# Side-chain swaps in an antibody Fv directed at a Methanoregula response regulator receiver protein

A tryptophan on the last helix of the target, a response regulator receiver protein from Methanoregula, lay at the center of the site, flanked by tyrosines, a leucine and arginines. The binder was an antibody Fv.

Target sequence: MIHLLYVDNNPDTCTIVAALCERIGSFTVKILNSGESALEWLQTSSADAIVSEYDMQGCMNGIMLLRELRSRGTSTPFILFTANDSRTVRKKAYRYGVFSVISKASLGKKPLHRLIRTIYWAVLYTGS

Starting design: VH: EVQLVESGGGLVQPGGSLRLSCAASGYTFTIKNIHWVRQAPGKGLEWIGGIDSTDDVKIFSPKFKGRFTISADTSKNTAYLQMNSLRAEDTAVYYCARLRRYSGFDYWGQGTLVTVSS VL: DIQMTQSPSSLSASVGDRVTITCRASSSIYIGGFHWYQQKPGKAPKLLIYSASNLASGVPSRFSGSRSGTDFTLTISSLQPEDFATYYCQQLGDWLTFGQGTKVEIK

The predicted pose of the binder on its target:
């Protein structure tokens, strides 16, 4: 059973990811809508993997969330799932220890299957 | 000590099918996160796909999706590679290997040769 | 998709030489998914270095790995007779891929 934290301010994407995780049945998923709420939740809870959007329109984007988690000593695998996957975003994310950057492009089956595959890779390569 | 042993290789005609087995043994070893890698004669290594039997997760290189399937039988501590619609270019030594976190492929079988010829 | 370009494809060296092999990724990759393997003729590959720079169990200290940007380097500080082999890099991007290999031959 993989305990996933999904951080995204887009309610449609959150609904799609939550429904997919329930259909697969090997996930529990916590949905949060900001980097700030993710940091607060992680003070008293844990996840096997973290997936975050980059552009969340608050004060904290997904890379700032990643940096903060790493500065707190958290080694939990972190995946960016974002339409904003420019060369600059990718370089910066990998510098701060992201596991992978996945393009949302559209929310078709291909990006979602890639996300699920990548979560399994991440837990496999970094989990206990 | 952990050992992986491939079997089921041999000569097969184009368009044929073959099932390879990867039997795992060891004091406390359980078949888990087993991948198939092949090597054509004189060529490099090519990853085919893998299975994590704990969560029934299968991961395939896009090159092989649709023709090859991977399964595992935990009661027999064995992983399988089912190959269908075989072509001459599928002639290779087929290895099974365990993928271990932070360490890559730390155990490999000896390989089994598959020859596809008309 | 991420491609790995390994160079050189082959080299000839003498016992005692310093040997350097490079693997270049086409874009940024997870360093913890980058590994080096050694393969001798007729044998299965053997894990040499994991997560770019960590020696696998039983690997001599003359082997080392490093990274600069998207360039990963395997170094053998003083080549020994048992080191004549083919070396492969491996990365974990969207898919697991190997470099094309570097054959190290006796001069």

Every statement about binding here rests on a prediction, and structures and outcomes alike were computed rather than measured. A script chose the swaps and applied each set to the running best. Binder residues are marked heavy or light and numbered sequentially along each chain; unmarked residues belong to the target.

At the start, target Trp121 was surrounded by heavy His35, Trp47, Ile59 and Leu99 and by light Leu92 and Leu96, while light Asp94 formed a salt bridge with target Arg114.

## Light CDR1 and the loops around the terminal helix

Design 1 combined heavy V57I, heavy Y102H and light S28Y, which on first assessment seemed to help predicted binding. In light CDR1, Tyr28 reached target Arg87 and Lys91 as well as Tyr94, the serine's partner, plausibly because a ring can lie along those long side chains. Heavy Ile57 added the nonpolar Ile2 and Leu124 to its contact with Tyr120. These gains apparently outweighed the hydrogen bonds lost between heavy position 102 and target Tyr125 and Thr126. The design became the running best.

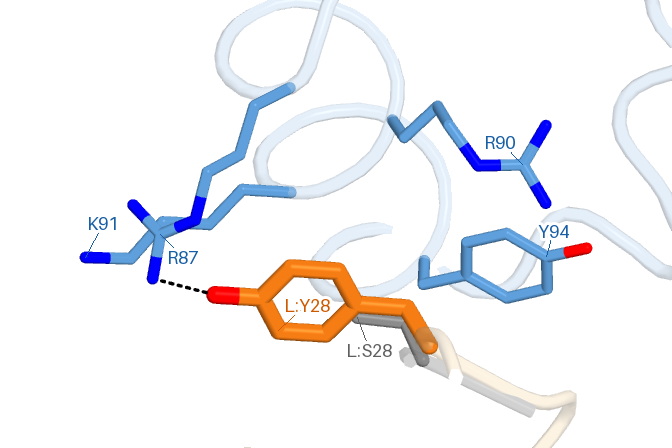
Light S28Y beside target Arg87, Lys91 and Tyr94, with the old side chain gray, the new one orange and target residues blue. Here and below, any dashes link polar atoms that lie close in one sampled model; the text follows the consensus of the predictions, so the two can differ.

Design 2 carried heavy L99V with light I29Y, G33Y and D94Y, and its predicted engagement of the target waned sharply. Heavy Leu99 had rested against Tyr125, light Asp94 had paired with Arg114, and light Ile29 and Gly33 had only grazed the target. The variant could not be placed reliably, so the lost charge and crowding by the tyrosines remained only possible causes. The swaps were discarded.

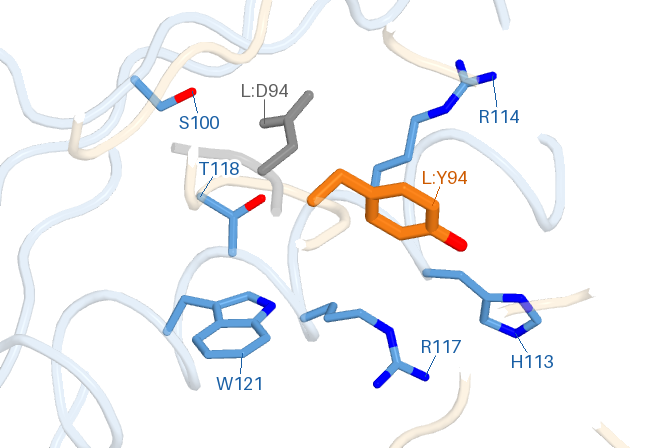
The site of light D94Y, near target Arg114, Arg117 and Trp121.

Design 3 introduced light Y28G and L96Y, and the computed verdict was strongly destabilizing for binding. Light Gly28 lost Arg87 and Lys91 and scarcely reached Tyr94. Light Tyr96 still met Trp121, but the hydrogen bond from light His35 to Tyr125 disappeared. Removing the ring at light position 28 probably contributed, although the swaps were not separated. Neither was kept.

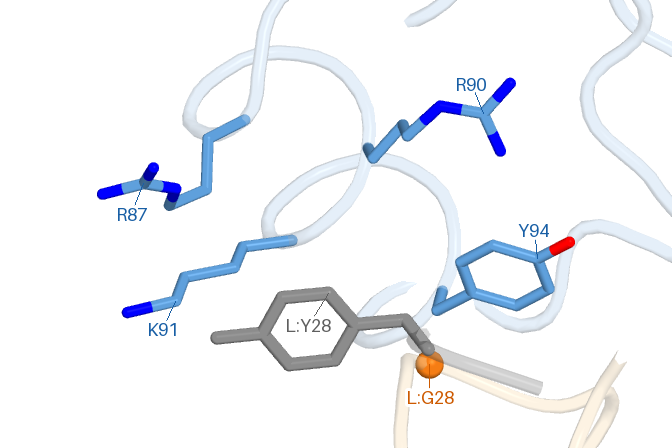
Light Y28G opposite target Arg87, Lys91 and Tyr94.

## The surface around target Trp121 and Leu124

For design 4, heavy K32R and D52L, the predicted binding outcome against the running best was a gain. In heavy CDR2, Asp52 had held a charge against target Leu124; the leucine met both Leu124 and Trp121, presumably a better match for this hydrophobic patch. Heavy position 32 made no lasting contact before or after. Heavy CDR3 gained hydrogen bonds to Tyr125 and Ser128, while heavy Asn33 let go of Leu124. Both swaps were carried forward.

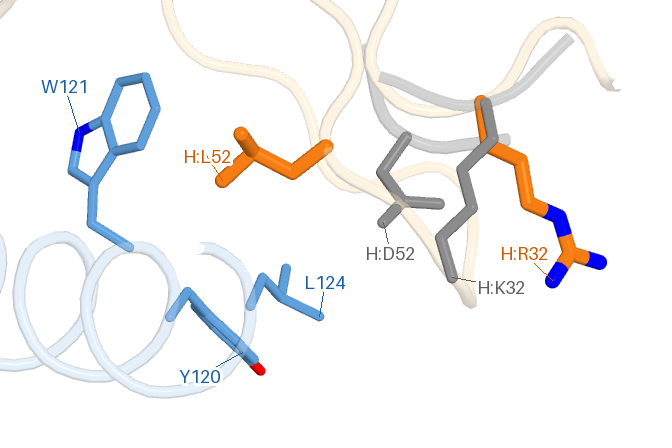
Heavy D52L and K32R with target Tyr120, Trp121 and Leu124, the old binder overlaid on the new pose.

Design 5 brought heavy I57F and R100F together with light Y30V and L92M, which the model estimated to diminish binding greatly. Light Tyr30 and Leu92 had both covered Phe99 and Tyr125, heavy Ile57 had met Tyr120, and heavy Arg100 had brushed Tyr125. Disturbed packing over these aromatic residues was a plausible cause, but no dependable structure emerged to confirm it. The running best stood.

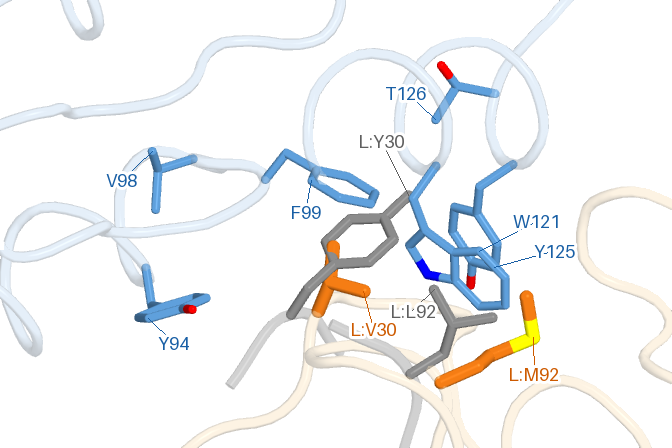
The sites of light Y30V and L92M, near target Phe99, Trp121 and Tyr125.

Carrying heavy I59M and S103I with light G33K and D94L, design 6 was expected to bind far more weakly than the running best. Heavy Ile59 had lain against Arg117 and Trp121, and heavy Ser103 and light Gly33 had sat by Tyr125. Leucine could not preserve light Asp94's salt bridge to Arg114, but the variant's position was too uncertain to assign blame. It was set aside.

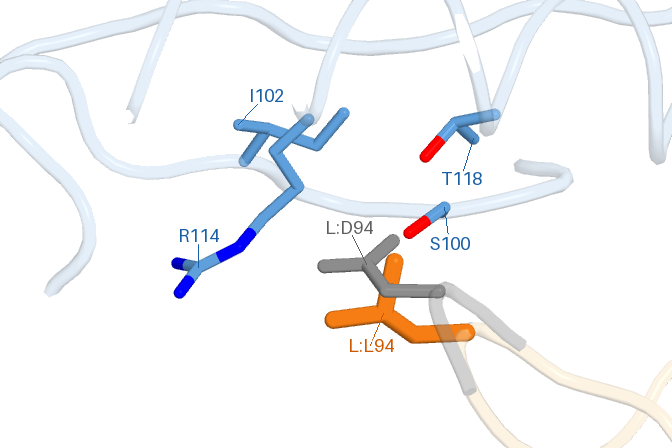
The site of light D94L, near target Ser100, Ile102, Arg114 and Thr118.

In design 7, heavy N33H and D56N with light I29V seemed to hurt predicted binding badly. None of the replaced residues had held the target firmly, and among the new ones only heavy His33 came close, skimming Leu124 and Tyr125. The damage may have been indirect, since heavy Arg101 and His102 lost their hydrogen bonds to the Ser128 and Tyr125 backbone. The design was dropped.

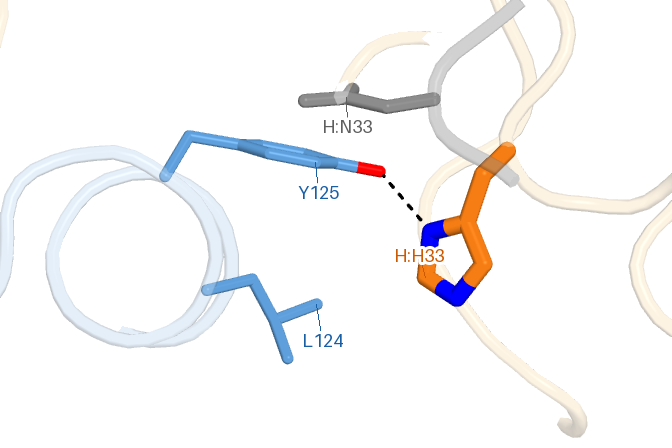
Heavy N33H next to target Leu124 and Tyr125.

Design 8 contained heavy D55V and I59F with light I29V and G32F, and its modelled engagement intensified. Heavy Phe59 kept Arg117 and Trp121 and added Tyr120 and Leu124, suggesting that a broad ring suited these adjacent helical turns. Light position 32 exchanged a backbone hydrogen bond to Tyr125 for packing against Arg70, while both new valines stayed peripheral. The binder shifted, bringing heavy Arg32 and Asn33 into hydrogen bonds with the Ser128 and Leu124 backbone and taking heavy His35 and Leu99 off Trp121. No single swap could be credited, and all four entered the running best.

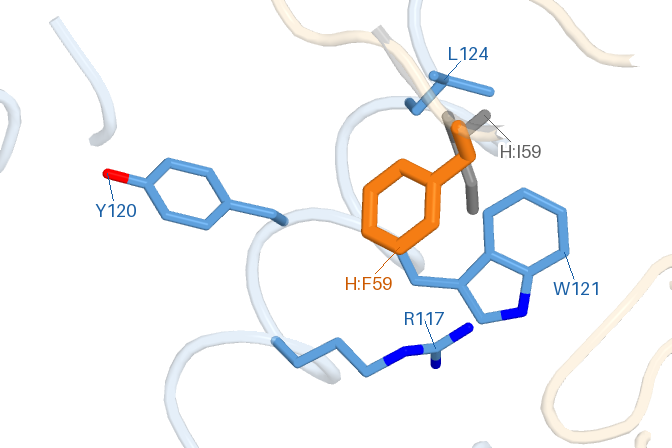
Heavy I59F with target Arg117, Tyr120, Trp121 and Leu124, the old binder overlaid on the new pose.

## The heavy-chain loops and the target's C-terminal tail

Design 9 restored three starting residues through heavy I57V, F59I and H102Y, a change computed to be strongly destabilizing for binding. Heavy Ile59 lost Arg117 and Tyr120, and heavy Val57 traded Val123 for Ile2. Heavy Tyr102 hydrogen-bonded to Ser75, Thr76 and Tyr125, whereas the histidine had bonded to Ser75. The added polar contacts apparently did not offset thinner packing on the helix, and the reversions were rejected.

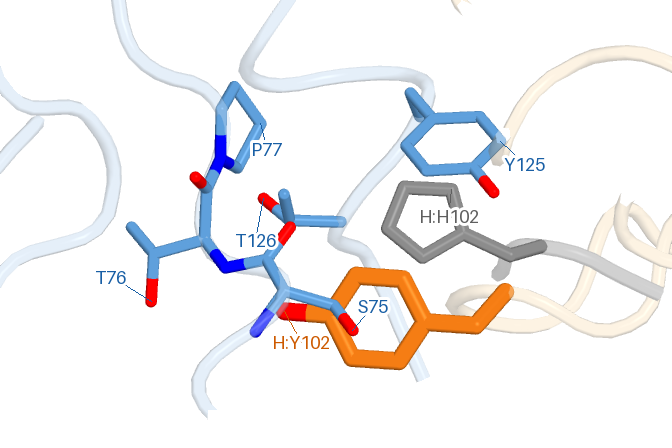
Heavy H102Y among target Ser75, Thr76, Tyr125 and Thr126.

For design 10, heavy L52M and R101K with light L96I, the predicted outcome relative to the running best was a loss. Heavy Met52 retained Val123 and Leu124 but moved from Gly127 to Ser128, against which heavy Arg32 no longer packed. Heavy Lys101 remained marginal, and light Ile96 still met Trp121. These modest differences did not clearly explain the result. The swaps were not retained.

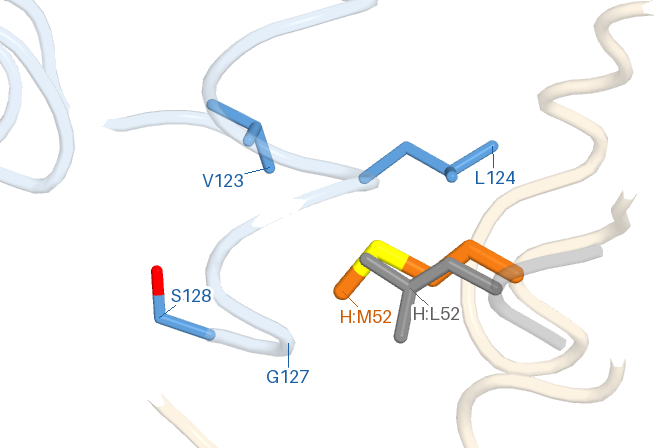
Heavy L52M alongside target Val123, Leu124, Gly127 and Ser128.

The model estimated that heavy R32G and N33R with light F32W, in design 11, greatly diminished binding. Heavy Gly32 released Ser128, and heavy Arg33 lay against Leu124, Tyr125 and Gly127 without the asparagine's hydrogen bonds to the backbone. Light Trp32 kept the contact with Arg70. Loss of heavy CDR1's polar hold on the tail was thus the likelier explanation. The running best was unchanged.

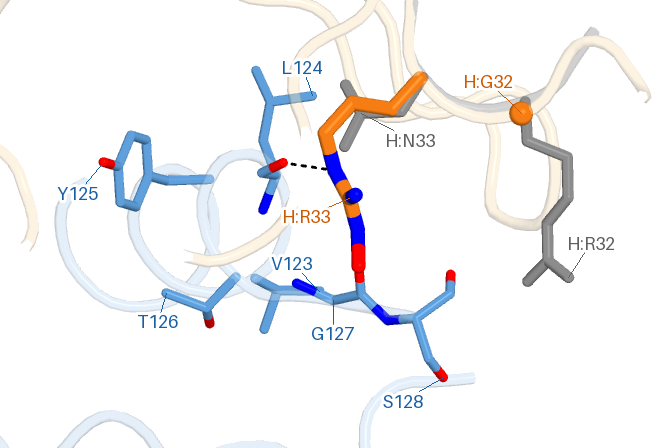
Heavy N33R and R32G beside the target segment from Val123 to Ser128.

With heavy L99W and light Q90L, design 12 was predicted to be a weaker binder than the running best. Heavy Trp99 stayed against Tyr125 and added a hydrogen bond to its backbone. In light CDR3, however, leucine could not supply the glutamine's hydrogen bond to that tyrosine, and heavy His102 lost its bond to Ser75. The exchange seemed to cost more than it returned and was not adopted.

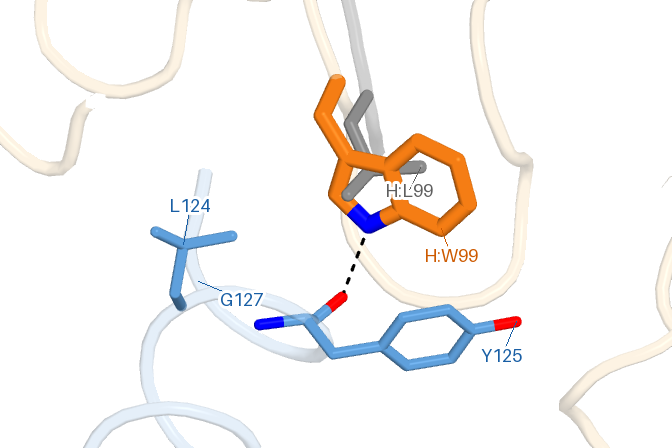
Heavy L99W near target Leu124, Tyr125 and Gly127.

In design 13, heavy L52N and I57V with light Y28S appeared to hurt predicted binding. Heavy Asn52 gave up Val123 and Gly127, heavy Val57 gave up Val123 and Leu124, and light Ser28 no longer reached Lys91. Smaller or more polar side chains presumably buried less nonpolar surface, even though heavy Val55 picked up Ile2 and Val123. None was carried forward.

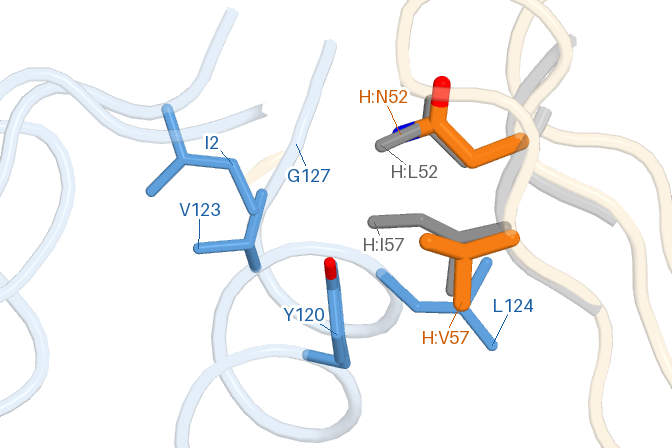
Heavy L52N and I57V facing target Tyr120, Val123 and Leu124.

## Where both chains meet target Trp121 and Tyr125

Design 14 paired heavy L99F with light W95Y, and the computed verdict was destabilizing for binding. Heavy Phe99 met Tyr125 as the leucine had, finding no new partner. Light Trp95 had lain against Arg117, whereas the tyrosine only skirted Arg117 and Trp121. The larger indole may have offered the arginine a better surface. The running best was retained.

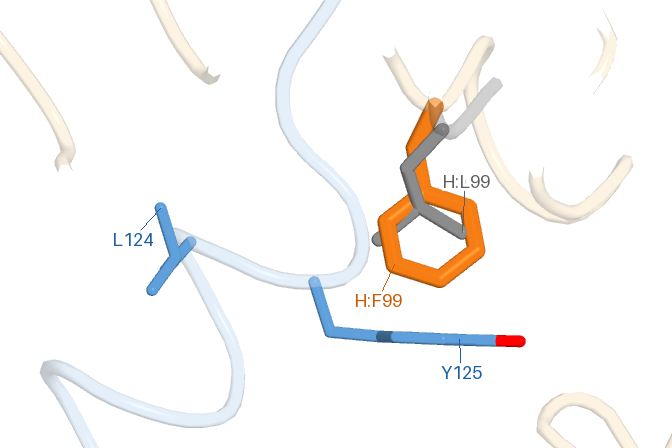
Heavy L99F beside target Leu124 and Tyr125.

For design 15, heavy R101Y and light G93S, the predicted outcome was a large loss. Heavy Tyr101 settled against Phe99 and Tyr125, where the arginine had only brushed the tail, but light Ser93 lacked the glycine's backbone hydrogen bond to Trp121. The binder moved, and heavy Asn33 lost its bonds to Leu124 and Gly127. The new aromatic contacts may have come at the expense of the wider fit. Both swaps were discarded.

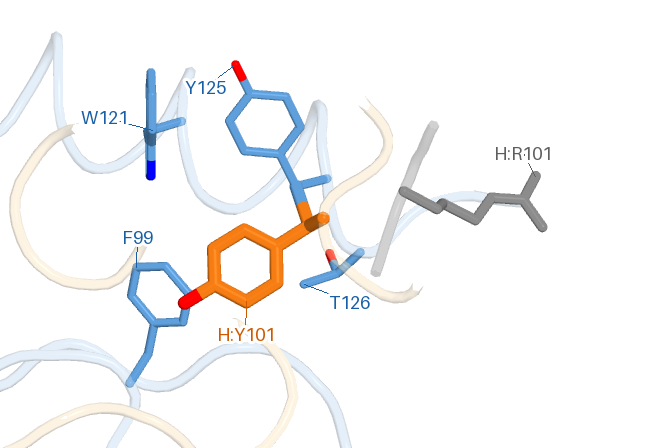
Heavy R101Y with target Phe99, Trp121 and Tyr125, the old binder overlaid on the new pose.

Design 16 carried heavy R32N and light H35Y, and its modelled engagement fell steeply. The shorter heavy Asn32 no longer held Ser128, and light Tyr35 lost the histidine's hydrogen bond to Tyr125. The binder again shifted, breaking the bonds from heavy Asn33 to Leu124 and Gly127. Either replaced residue may have helped set the orientation, and both stayed in the running best.

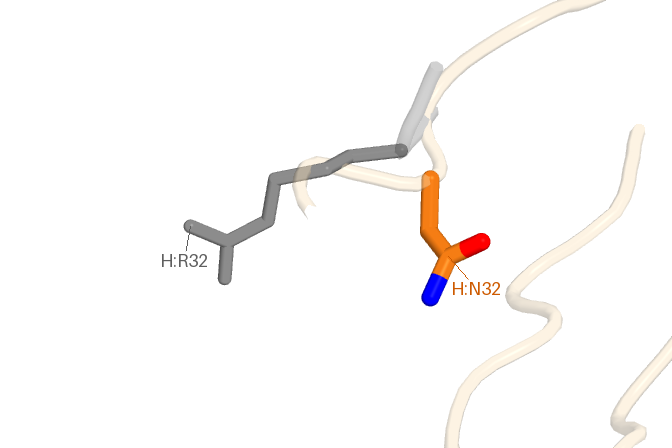
Heavy R32N, the old binder overlaid on the new pose, with no target residue close enough to be drawn.

Design 17 combined heavy I57F and L99V with light F32H and L96R, which the model estimated to reduce binding greatly. Light Arg96 lost the leucine's contact with Trp121, suggesting that a charge fitted poorly there. In a shifted pose, heavy Val99 left Tyr125 for Thr126 and Gly127, and heavy Phe57 traded Val123 for Trp121. Light His32 gained a hydrogen bond to Arg70, but heavy Asn33 lost its backbone partners. The design was not kept.

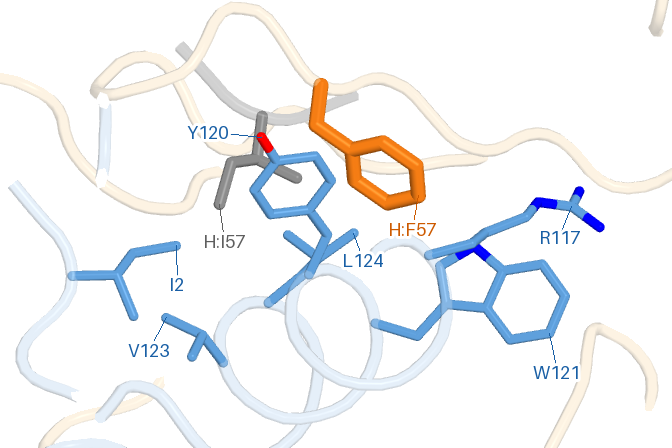
Heavy I57F among target Tyr120, Trp121, Val123 and Leu124.

## The interface as a whole

Design 8 was the overall best and was predicted to bind far better than the start. It carried heavy K32R, D52L, D55V, V57I, I59F and Y102H, with light S28Y, I29V and G32F.

Final design: VH: EVQLVESGGGLVQPGGSLRLSCAASGYTFTIRNIHWVRQAPGKGLEWIGGILSTVDIKFFSPKFKGRFTISADTSKNTAYLQMNSLRAEDTAVYYCARLRRHSGFDYWGQGTLVTVSS VL: DIQMTQSPSSLSASVGDRVTITCRASSYVYIFGFHWYQQKPGKAPKLLIYSASNLASGVPSRFSGSRSGTDFTLTISSLQPEDFATYYCQQLGDWLTFGQGTKVEIK

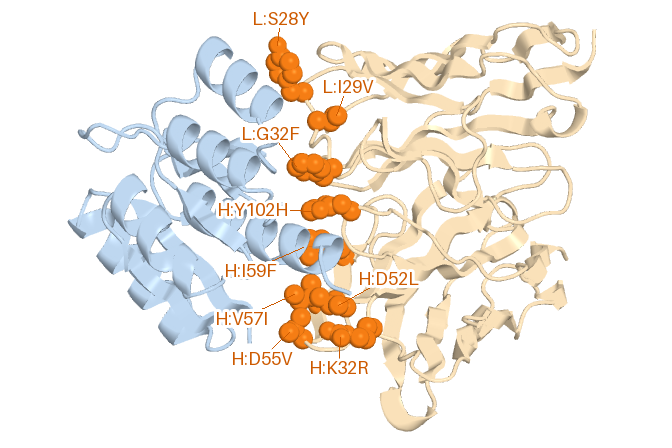
The whole final complex, with the target pale blue, the binder pale orange and side chains that differ from the start as orange spheres.

Because swaps always came in groups, preferences at single positions remained inferences. The predictions favored a hydrophobic cover over target Tyr120, Trp121, Val123 and Leu124, supplied by heavy Trp47, Leu52, Ile57 and Phe59 and light Leu92 and Leu96. Around target Tyr125 they favored heavy Leu99 with the hydrogen-bonding light His35 and Gln90. At the edges they favored aromatic side chains: light Tyr28 against Lys91 and Tyr94, light Tyr30 against Phe99, light Phe32 against Arg70 and light Trp95 against Arg117. Polar anchors completed the interface, with light Asp94 opposite Arg114, heavy His102 at Ser75, and heavy Arg32 and Asn33 on the backbone at the target's C-terminal end.

The predictions disfavored designs that trimmed the heavy CDR2 hydrophobic residues or light Tyr28, removed the charge of light Asp94, enlarged light Gly33 or Gly93, or replaced heavy Leu99 or light Leu96. On balance, they favored broader nonpolar packing on the terminal helix, with the salt bridge to Arg114 and the side-chain hydrogen bonds to Tyr125 and the tail in place.